# Walking through binder mutants against an Sm-like protein

The target is a putative snRNP Sm-like protein, and the sequence shown may be one domain of it.

Target sequence: MELRPLDALNEARNKRVLLELKNGKQYIGKLKSFDIHINTVLEDAEEHVDGELKRKIGTTFIRGDTIILISIE

Starting binder design: MKVLLIFNDRRRNRFIAEYVSPEAARKLLRAIRRAYNQDGRPRIVIRFRRNGEIIVKIFTESPDDPEEFEIEIEDD

Predicted starting complex, target first:
């Protein structure tokens, strides 16, 4: 049975997620909202590069077309 | 324990969701990050096999020698 991506994201609402972006950066934060294109809003977001925290951004918007994958634990 | 990965399948213009082991997730993320740290523009190809495996091929600027590895999907 295939898991629908939007159903998976709905289950991850208010949980911390990791977004791997096409520009080689990772954003880690609490998943607050998303749409059908998987454009996402993260709260308490952190920007990571090469596994290292570079800065804390707070609330940020990430375009779905920049996302390679989303990791949810 | 499982990790849920949502992949951006650009060839099919859709996202795909799969559960994998934490170790498989870590290996995949490490491979992707490594590819981006190399000189070149990695091309990542994800294929689903009928036996429940995911094959990830990562191509760099050296197209004749792609890095390939398998990720087993957790059934639960």
């Amino acid at each position: 049975m295939e898991l629908r991506p939007l159903d998976a994201l709905n289950e991850a609402r208010n949980k911390r997620v990791l977004l791997e972006l096409k520009n080689g950066k990772q954003y880690i934060g609490k998943l607050k909202s998303f749409d059908i294109h998987i454009n996402t809003v993260l709260e308490d977001a952190e920007e990571h590069v090469d596994g290292e925290l570079k800065r804390k951004i707070g609330t940020t918007f990430i375009r779905g077309d920049t996302i390679i994958l989303i990791s949810i634990e | 324990m499982k990790v849920l990965l949502i992949f951006n399948d650009r060839r099919r213009n859709r996202f795909i969701a799969e559960y994998v082991s934490p170790e498989a997730a870590r290996k995949l993320l490490r491979a992707i990050r490594r590819a981006y740290n190399q000189d070149g523009r990695p091309r990542i190809v994800i294929r689903f096999r009928r036996n429940g495996e995911i094959i990830v091929k990562i191509f760099t600027e050296s197209p004749d020698d792609p890095e390939e590895f398998e990720i087993e999907i957790e059934d639960d």

Everything below is computed, not measured: a structure prediction model supplies the poses, and its interface score, not an assay, decides whether a mutant counts as better or worse.

1. The first mutant, p.Arg10Tyr/p.Arg33Lys, was built on the starting design, which served as the parent sequence. Predicted affinity fell, so the parent sequence stayed in place. In the parent, binder Arg10, in a loop, used its side chain to hydrogen-bond to the backbone of target Asp65, although it also sat near the like-charged target Lys22. Binder Arg33, on helix 1, formed a salt bridge with target Glu20 and lay against target Gln26. The model gave no reliable placement for the mutant, so its new contacts are unknown. Lysine keeps arginine's positive charge but has fewer hydrogen-bonding groups, which may have weakened the hold on this polar patch.

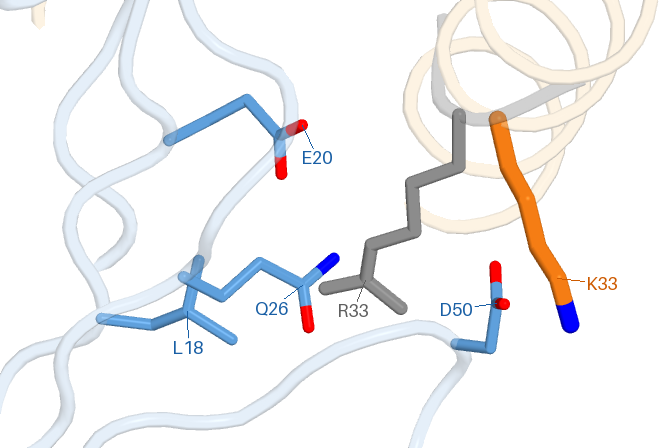
Close-up of p.Arg33Lys, with the old side chain in gray, the new one in orange and target residues Leu18, Glu20, Gln26 and Asp50 in blue. Dashes in these pictures mark polar contacts in a single prediction; the discussion ignores those that don't recur across predictions.

2. Next came p.Val3Leu/p.Asn8Phe, both on strand 1 of the binder. Predicted affinity fell, and the parent sequence was kept. Binder Val3 had touched target Glu73. Binder Asn8 had done more: its side chain hydrogen-bonded to the backbone of target Ile67, while its own backbone paired with target Ile68. Once again the mutant's pose could not be trusted. Phenylalanine has no polar side-chain group to replace asparagine's hydrogen bond, but the contacts do not settle whether that loss or the edit at position 3 mattered more.

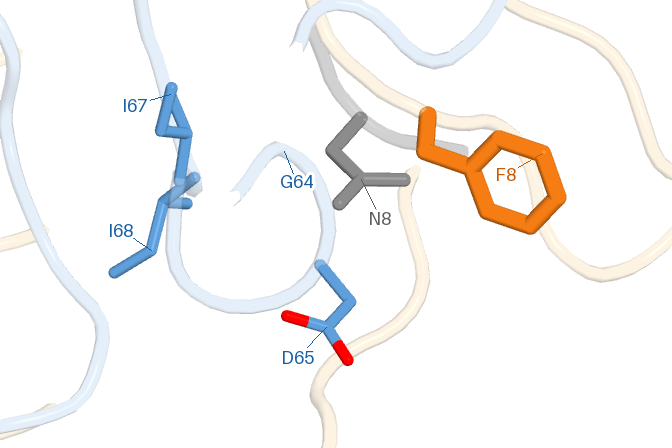
Close-up of p.Asn8Phe, with target residues Gly64, Asp65, Ile67 and Ile68.

3. The mutant p.Leu4Met/p.Ile6Ala/p.Tyr36Val changed two strand 1 residues and one on helix 1. Predicted affinity fell sharply, leaving the parent sequence unchanged. Binder Leu4 had rested on target Ala8 and Ile72, and binder Ile6 on target Leu9 and Ile70; each also made a backbone hydrogen bond, to target Ile72 and Ile70 respectively. Binder Tyr36 had touched target Lys22, Gly24 and Ile68, with its side chain hydrogen-bonded to the backbone of Lys22. No dependable pose showed what replaced these contacts. A likely contributor is the small alanine at position 6, which offers much less nonpolar surface to target Leu9 and Ile70, though the three edits cannot be separated.

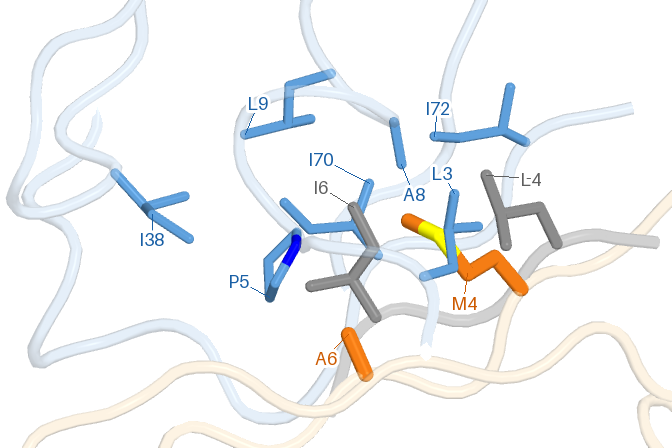
Close-up of p.Leu4Met and p.Ile6Ala, with the mutant laid onto the earlier design's pose and target residues Leu3, Pro5, Ala8, Leu9, Ile38, Ile70 and Ile72 drawn.

4. In p.Ile6Tyr/p.Asn8Met/p.Ala17Leu, two edits fell on strand 1 and the third on strand 2. Predicted affinity dropped steeply, and the parent sequence carried on. Binder Ile6 had sat against target Leu9 and Ile70, binder Asn8 had bonded to the backbone of target Ile67 and Ile68, and the small binder Ala17 had rested on target Leu3 and Pro5. The mutant's own contacts could not be read with confidence. Tyrosine is larger than isoleucine and carries a polar hydroxyl, so it may have suited the nonpolar surroundings of position 6 poorly; the other two edits may have contributed as well.

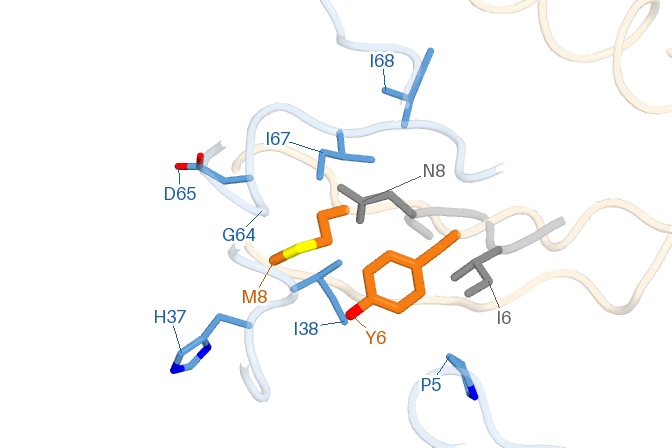
Close-up of p.Ile6Tyr and p.Asn8Met, with target residues Pro5, His37, Ile38, Gly64, Asp65, Ile67 and Ile68.

5. The pair p.Leu5Ile/p.Phe15Met followed. Predicted affinity fell, and the parent sequence was retained. Binder Leu5, on strand 1, had been in contact with target Ser71. Binder Phe15, on strand 2, had covered target Pro5, Ile38 and Gly64. The model did not place the mutant reliably. Methionine is nonpolar but not aromatic, so losing the phenylalanine ring's broad face over target Pro5 and Ile38 is a plausible cause, though the position 5 edit was not tested apart from it.

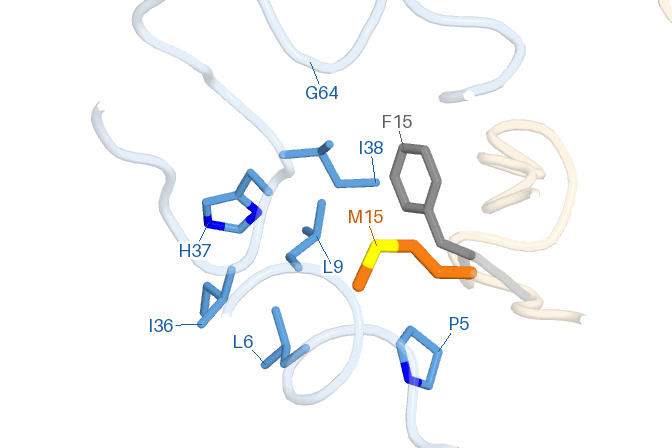
Close-up of p.Phe15Met, with target residues Pro5, Leu6, Leu9, Ile36, His37, Ile38 and Gly64.

6. Four edits were combined in p.Val3Glu/p.Ile32Leu/p.Arg33Lys/p.Tyr36Ala, the last three on helix 1. Predicted affinity fell sharply, so the parent sequence did not change. Binder Val3 had touched target Glu73, and binder Ile32 had lain on target Glu20 and Ile68. Binder Arg33 had paired with target Glu20, while binder Tyr36 had reached target Lys22, Gly24 and Ile68. The mutant's pose was too uncertain to show new contacts. One probable problem is charge: glutamate at position 3 would put a negative group near the negative target Glu73. How much each of the four edits cost remains unknown.

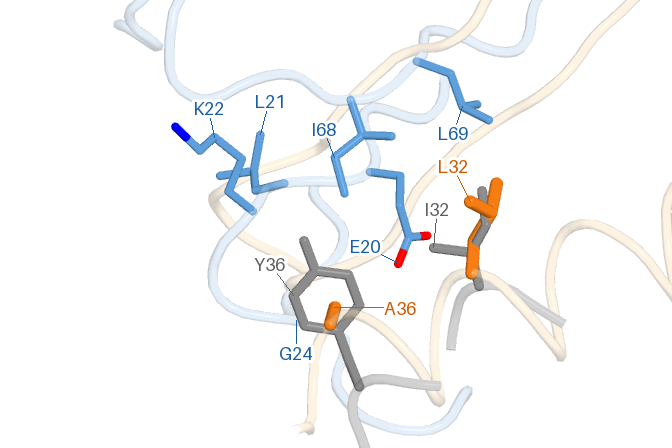
Close-up of p.Tyr36Ala and p.Ile32Leu, with the mutant laid onto the earlier design's pose and target residues Glu20, Leu21, Lys22, Gly24, Ile68 and Leu69 drawn.

7. The mutant p.Ile46Pro/p.Ile73Val altered strand 3 and a loop of the binder. Predicted affinity rose, and this mutant became the new parent sequence. Neither position held a steady contact with the target before or after the change. Elsewhere, binder Ile44 came to rest on target Ile68, while binder Leu28 lost its contact with target Leu69 and binder Leu29 lost its contact with target Glu20. This mixed exchange does not explain the gain.

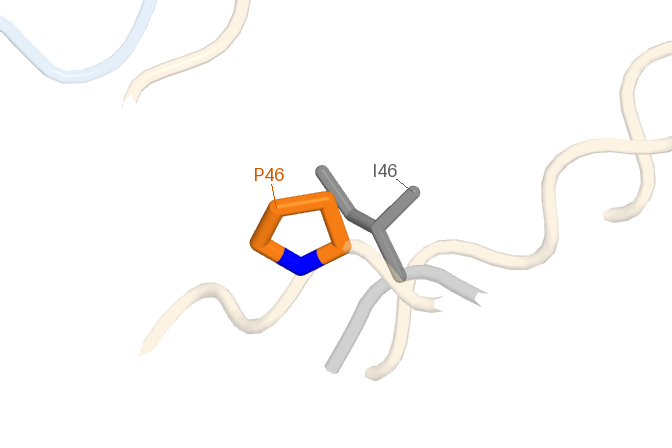
Close-up of p.Ile46Pro, with no target residue near enough to be drawn.

8. On the new parent, p.Arg14His/p.Ile44Arg changed one residue on strand 2 and one on strand 3. Predicted affinity fell heavily, and the parent sequence stood. Binder Arg14 had only grazed target Glu2, whereas binder Ile44 had rested on target Ile68. No trustworthy pose was available for the mutant. Arginine's charge is a poor match for the nonpolar side chain of target Ile68, which probably counted against the edit at position 44, although the histidine edit came with it.

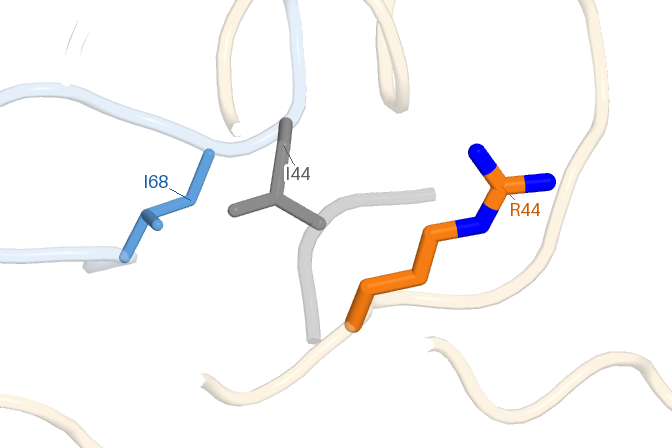
Close-up of p.Ile44Arg, with target residue Ile68.

9. Next was p.Val3Thr/p.Glu18Phe/p.Leu29Arg/p.Ile32Val, spread over strand 1, strand 2 and helix 1. Predicted affinity rose, and the mutant was carried forward as the parent sequence. Binder Thr3 settled against target Glu73, where Val3 had merely brushed target Ser71 and Ile72. Binder Phe18 made only slight contact with target Met1, much as Glu18 had with target Leu3. Binder Arg29 kept leucine's contacts with target Leu18 and Leu69, and position 32 moved from target Glu20 to Ile68. Beyond the edits, binder Arg14 gained a salt bridge with target Glu2, and binder Ala17 a backbone hydrogen bond with target Leu3 while losing contact with Pro5. Binder Ile6 exchanged target Ile70 for Ala8. The new pairing of opposite charges at Arg14 may have helped, but no single edit can be credited.

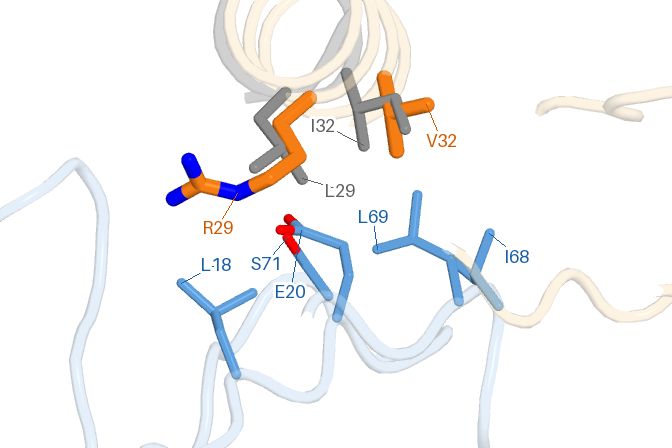
Close-up of p.Leu29Arg and p.Ile32Val, with target residues Leu18, Glu20, Ile68, Leu69 and Ser71.

10. With p.Ile6Leu/p.Ile16Lys, one edit fell on strand 1 and one on strand 2. Predicted affinity fell, and the parent sequence was kept. Binder Lys16 gained a salt bridge with target Glu2, which Ile16 had only grazed. Meanwhile the whole pose moved. Binder residue 6 now made its backbone hydrogen bond to target Ile68 instead of Ile70, and touched target Ile67 and Ile70 instead of Ala8, Leu9 and Ile72. Binder Lys2 took over the backbone bond to target Ile72 that Leu4 had held. The new salt bridge apparently did not make up for this shifted strand pairing; which edit caused the shift is unclear.

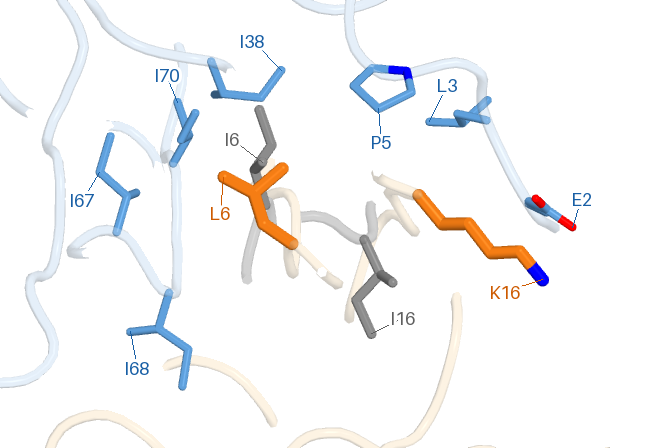
Close-up of p.Ile6Leu and p.Ile16Lys, with the old binder laid onto the new pose and target residues Glu2, Leu3, Pro5, Ile38, Ile67, Ile68 and Ile70 drawn.

11. The mutant p.Asn37Gly/p.Val73Glu touched the end of helix 1 and a loop. Predicted affinity fell, with the parent sequence unchanged. Binder Asn37 had lightly met target Asp50, and glycine met nothing. Binder Val73 had rested on target Met1, but glutamate hardly reached it. A charged side chain is less suited than valine to nonpolar Met1, which may account for part of the drop.

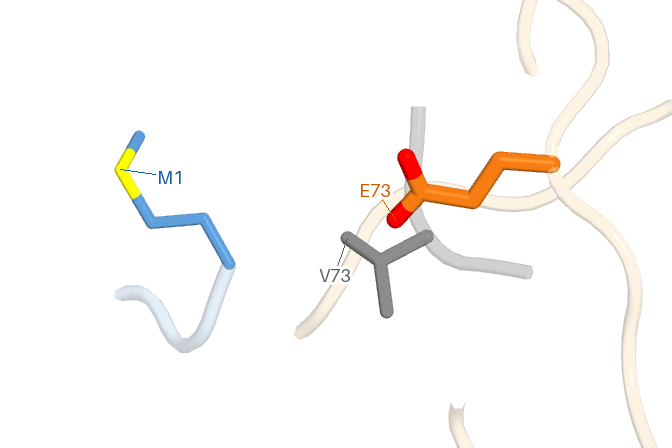
Close-up of p.Val73Glu, with the old binder laid onto the new pose and target residue Met1 drawn.

12. Then came p.Phe7Ile/p.Asn8Trp/p.Asp39Gly, two neighbors on strand 1 and one helix 1 residue. Predicted affinity rose strongly, making this mutant the parent sequence. Binder Trp8 kept the backbone hydrogen bond and the side-chain contact with target Ile68, but gave up asparagine's bond to the backbone of target Ile67. Binder Ile7 held on to target Leu69 and let go of Ile68; position 39 touched nothing in either version. Elsewhere, binder Ile6 regained target Ile70, binder Arg29 formed a salt bridge with target Glu73, and binder Tyr36 exchanged target Lys22 and Ile68 for a hydrogen bond to the backbone of Asn23. Tryptophan's large nonpolar surface, broader than that of phenylalanine or methionine, may suit target Ile68, but its share of the gain was not isolated.

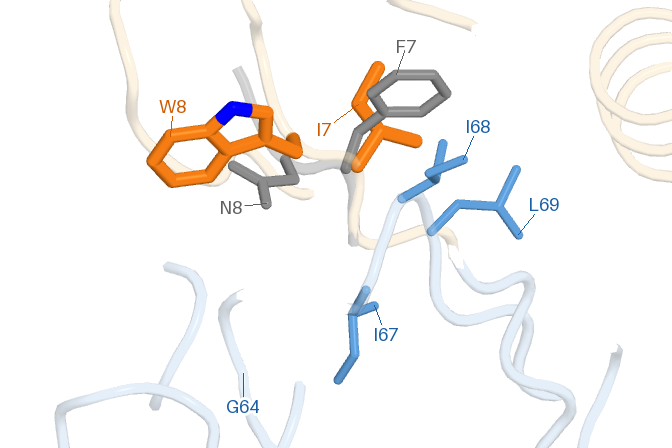
Close-up of p.Asn8Trp and p.Phe7Ile, with target residues Gly64, Ile67, Ile68 and Leu69.

13. Two helix 1 side chains were cut back in p.Leu28Ala/p.Arg33Ala. Predicted affinity fell sharply, and the parent sequence remained. Binder Ala28 lost leucine's contact with target Leu69. Binder Ala33 only skimmed target Glu20, where Arg33 had formed a salt bridge and also touched Gln26. Nearby, binder Ile7 lost target Leu69, Arg29 lost target Glu20, and Tyr36 lost its bond to target Asn23; binder Phe18 gained target Glu2. Uncharged alanine cannot pair with Glu20, a likely part of the loss alongside the missing leucine.

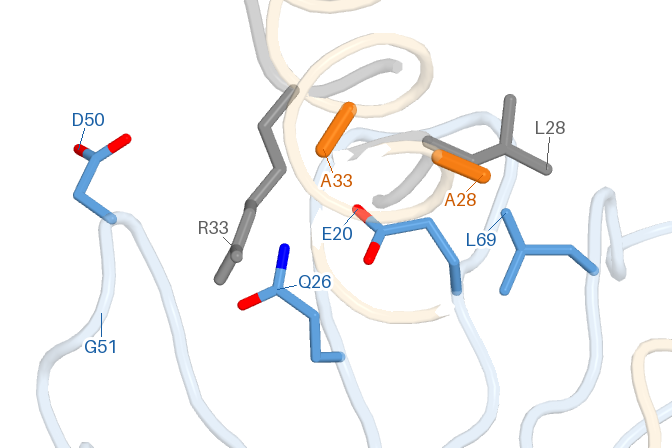
Close-up of p.Arg33Ala and p.Leu28Ala, with target residues Glu20, Gln26, Asp50, Gly51 and Leu69.

14. The mutant p.Pro63Gly/p.Asp76Gln changed two loop positions. Predicted affinity rose, and the parent sequence was updated to include both edits. Binder position 63 had no steady target contact in either version. Binder Asp76 had lightly touched target Leu3, and Gln76 no longer did. The listed contacts therefore give no reason for the improvement.

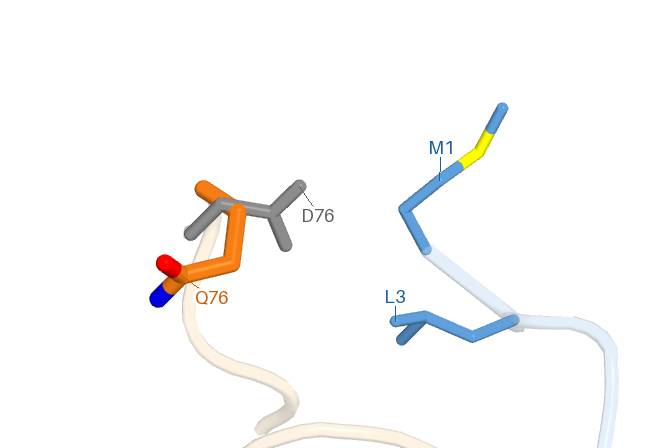
Close-up of p.Asp76Gln, with target residues Met1 and Leu3.

15. In p.Phe18Leu/p.Ala25Val/p.Arg29Lys/p.Phe48Leu, the edits covered strands 2 and 3 and two helix 1 positions. Predicted affinity dropped steeply, and the parent sequence was retained. Binder Arg29 had touched target Leu18, Glu20 and Leu69 and hydrogen-bonded to Ser71; Lys29 kept only Glu20. Binder Leu48 lost phenylalanine's contact with target Glu2, while positions 18 and 25 made slight contacts throughout. The pose also moved, with binder Lys2 replacing Leu4 in the backbone bond to target Ile72. Lysine's fewer hydrogen-bonding groups may explain the lost bond to Ser71, but not necessarily the whole decline.

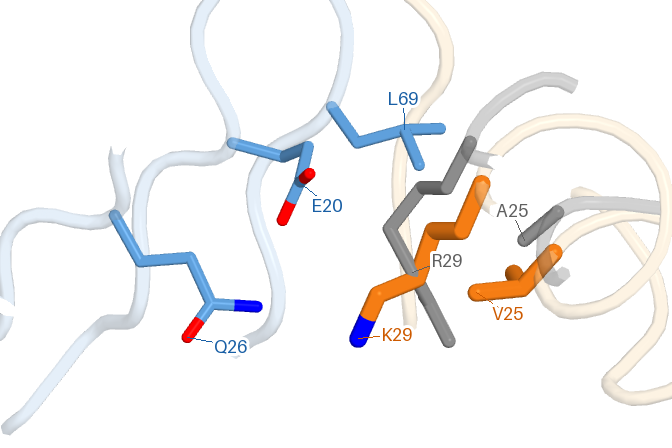
Close-up of p.Arg29Lys and p.Ala25Val, with the old binder laid onto the new pose and target residues Glu20, Gln26 and Leu69 drawn.

16. The mutant p.Ile6Phe/p.Trp8Phe placed two phenylalanines on strand 1. Predicted affinity fell sharply, so the parent sequence was not replaced. Binder Phe6 kept isoleucine's contacts and added target Pro5 and Ile72. Binder Phe8 kept both the backbone bond and the contact with target Ile68. Losses appeared elsewhere: binder Ala17 left target Leu3, and the hydrogen bonds from binder Arg29 to target Ser71 and from binder Asn37 to target Asp50 disappeared. Phenylalanine's smaller aromatic surface compared with tryptophan may have cost something at position 8, but the contacts do not show how much.

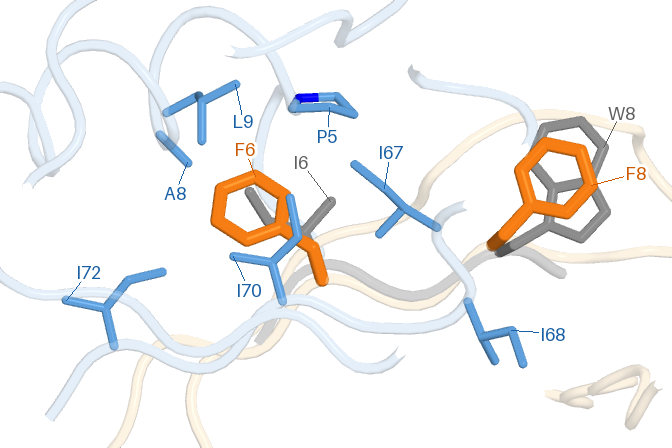
Close-up of p.Ile6Phe and p.Trp8Phe, with target residues Pro5, Ala8, Leu9, Ile67, Ile68, Ile70 and Ile72.

The overall best design is the parent sequence that gained p.Pro63Gly/p.Asp76Gln. Its predicted affinity is far above that of the starting design, and its modelled interface is confident.

Final binder design: MKTLLIIWDRRRNRFIAFYVSPEAARKLRRAVRRAYNQGGRPRIVPRFRRNGEIIVKIFTESGDDPEEFEIEVEDQ

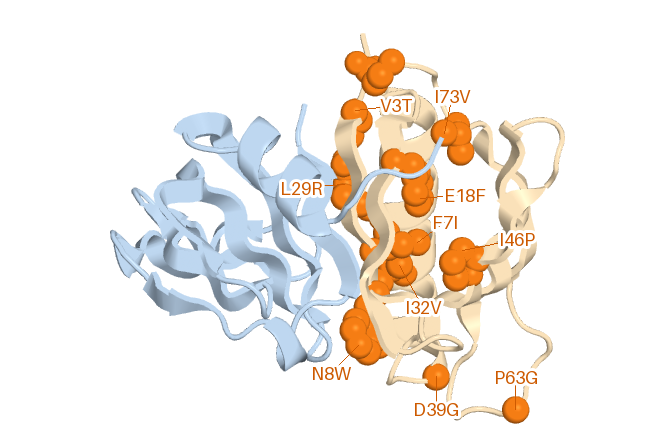
The whole final complex, with the target in pale blue, the binder in pale orange and the side chains that differ from the start as orange spheres.

**What this target wants from a binder**

The predictions favor a binder whose strand 1 pairs with the target strand from Ile68 to Ile72. Binder Leu4, Ile6 and Trp8 make the backbone bonds, and their side chains meet a mostly nonpolar surface. Position 6 favors isoleucine: alanine, tyrosine, leucine and phenylalanine all appeared in mutants that fell. At position 8, tryptophan came with a strong rise, while mutants with methionine or phenylalanine fell. Position 3 tolerates threonine beside target Glu73; a glutamate there is best avoided.

Helix 1 needs both charge and nonpolar surface. Arginine is favored at position 33, facing target Glu20, since mutants with lysine or alanine lost ground. Arginine also looks better than lysine at position 29. Leu28, Val32 and Tyr36 supply further contacts, and trimming Leu28 or Tyr36 accompanied large falls.

Around these, the predictions favor an aromatic Phe15 near target Pro5 and Ile38, a small Ala17 by target Leu3, and nonpolar residues at 44 and 73, facing target Ile68 and Met1. It is wise to avoid charge at those last two positions, and to be wary of a new salt bridge if the strand pairing shifts. Because every mutant combined edits, these preferences are inferences about positions, not proven effects of single residues. Two of the gains, moreover, came from edits with little or no target contact, which the interface alone does not explain.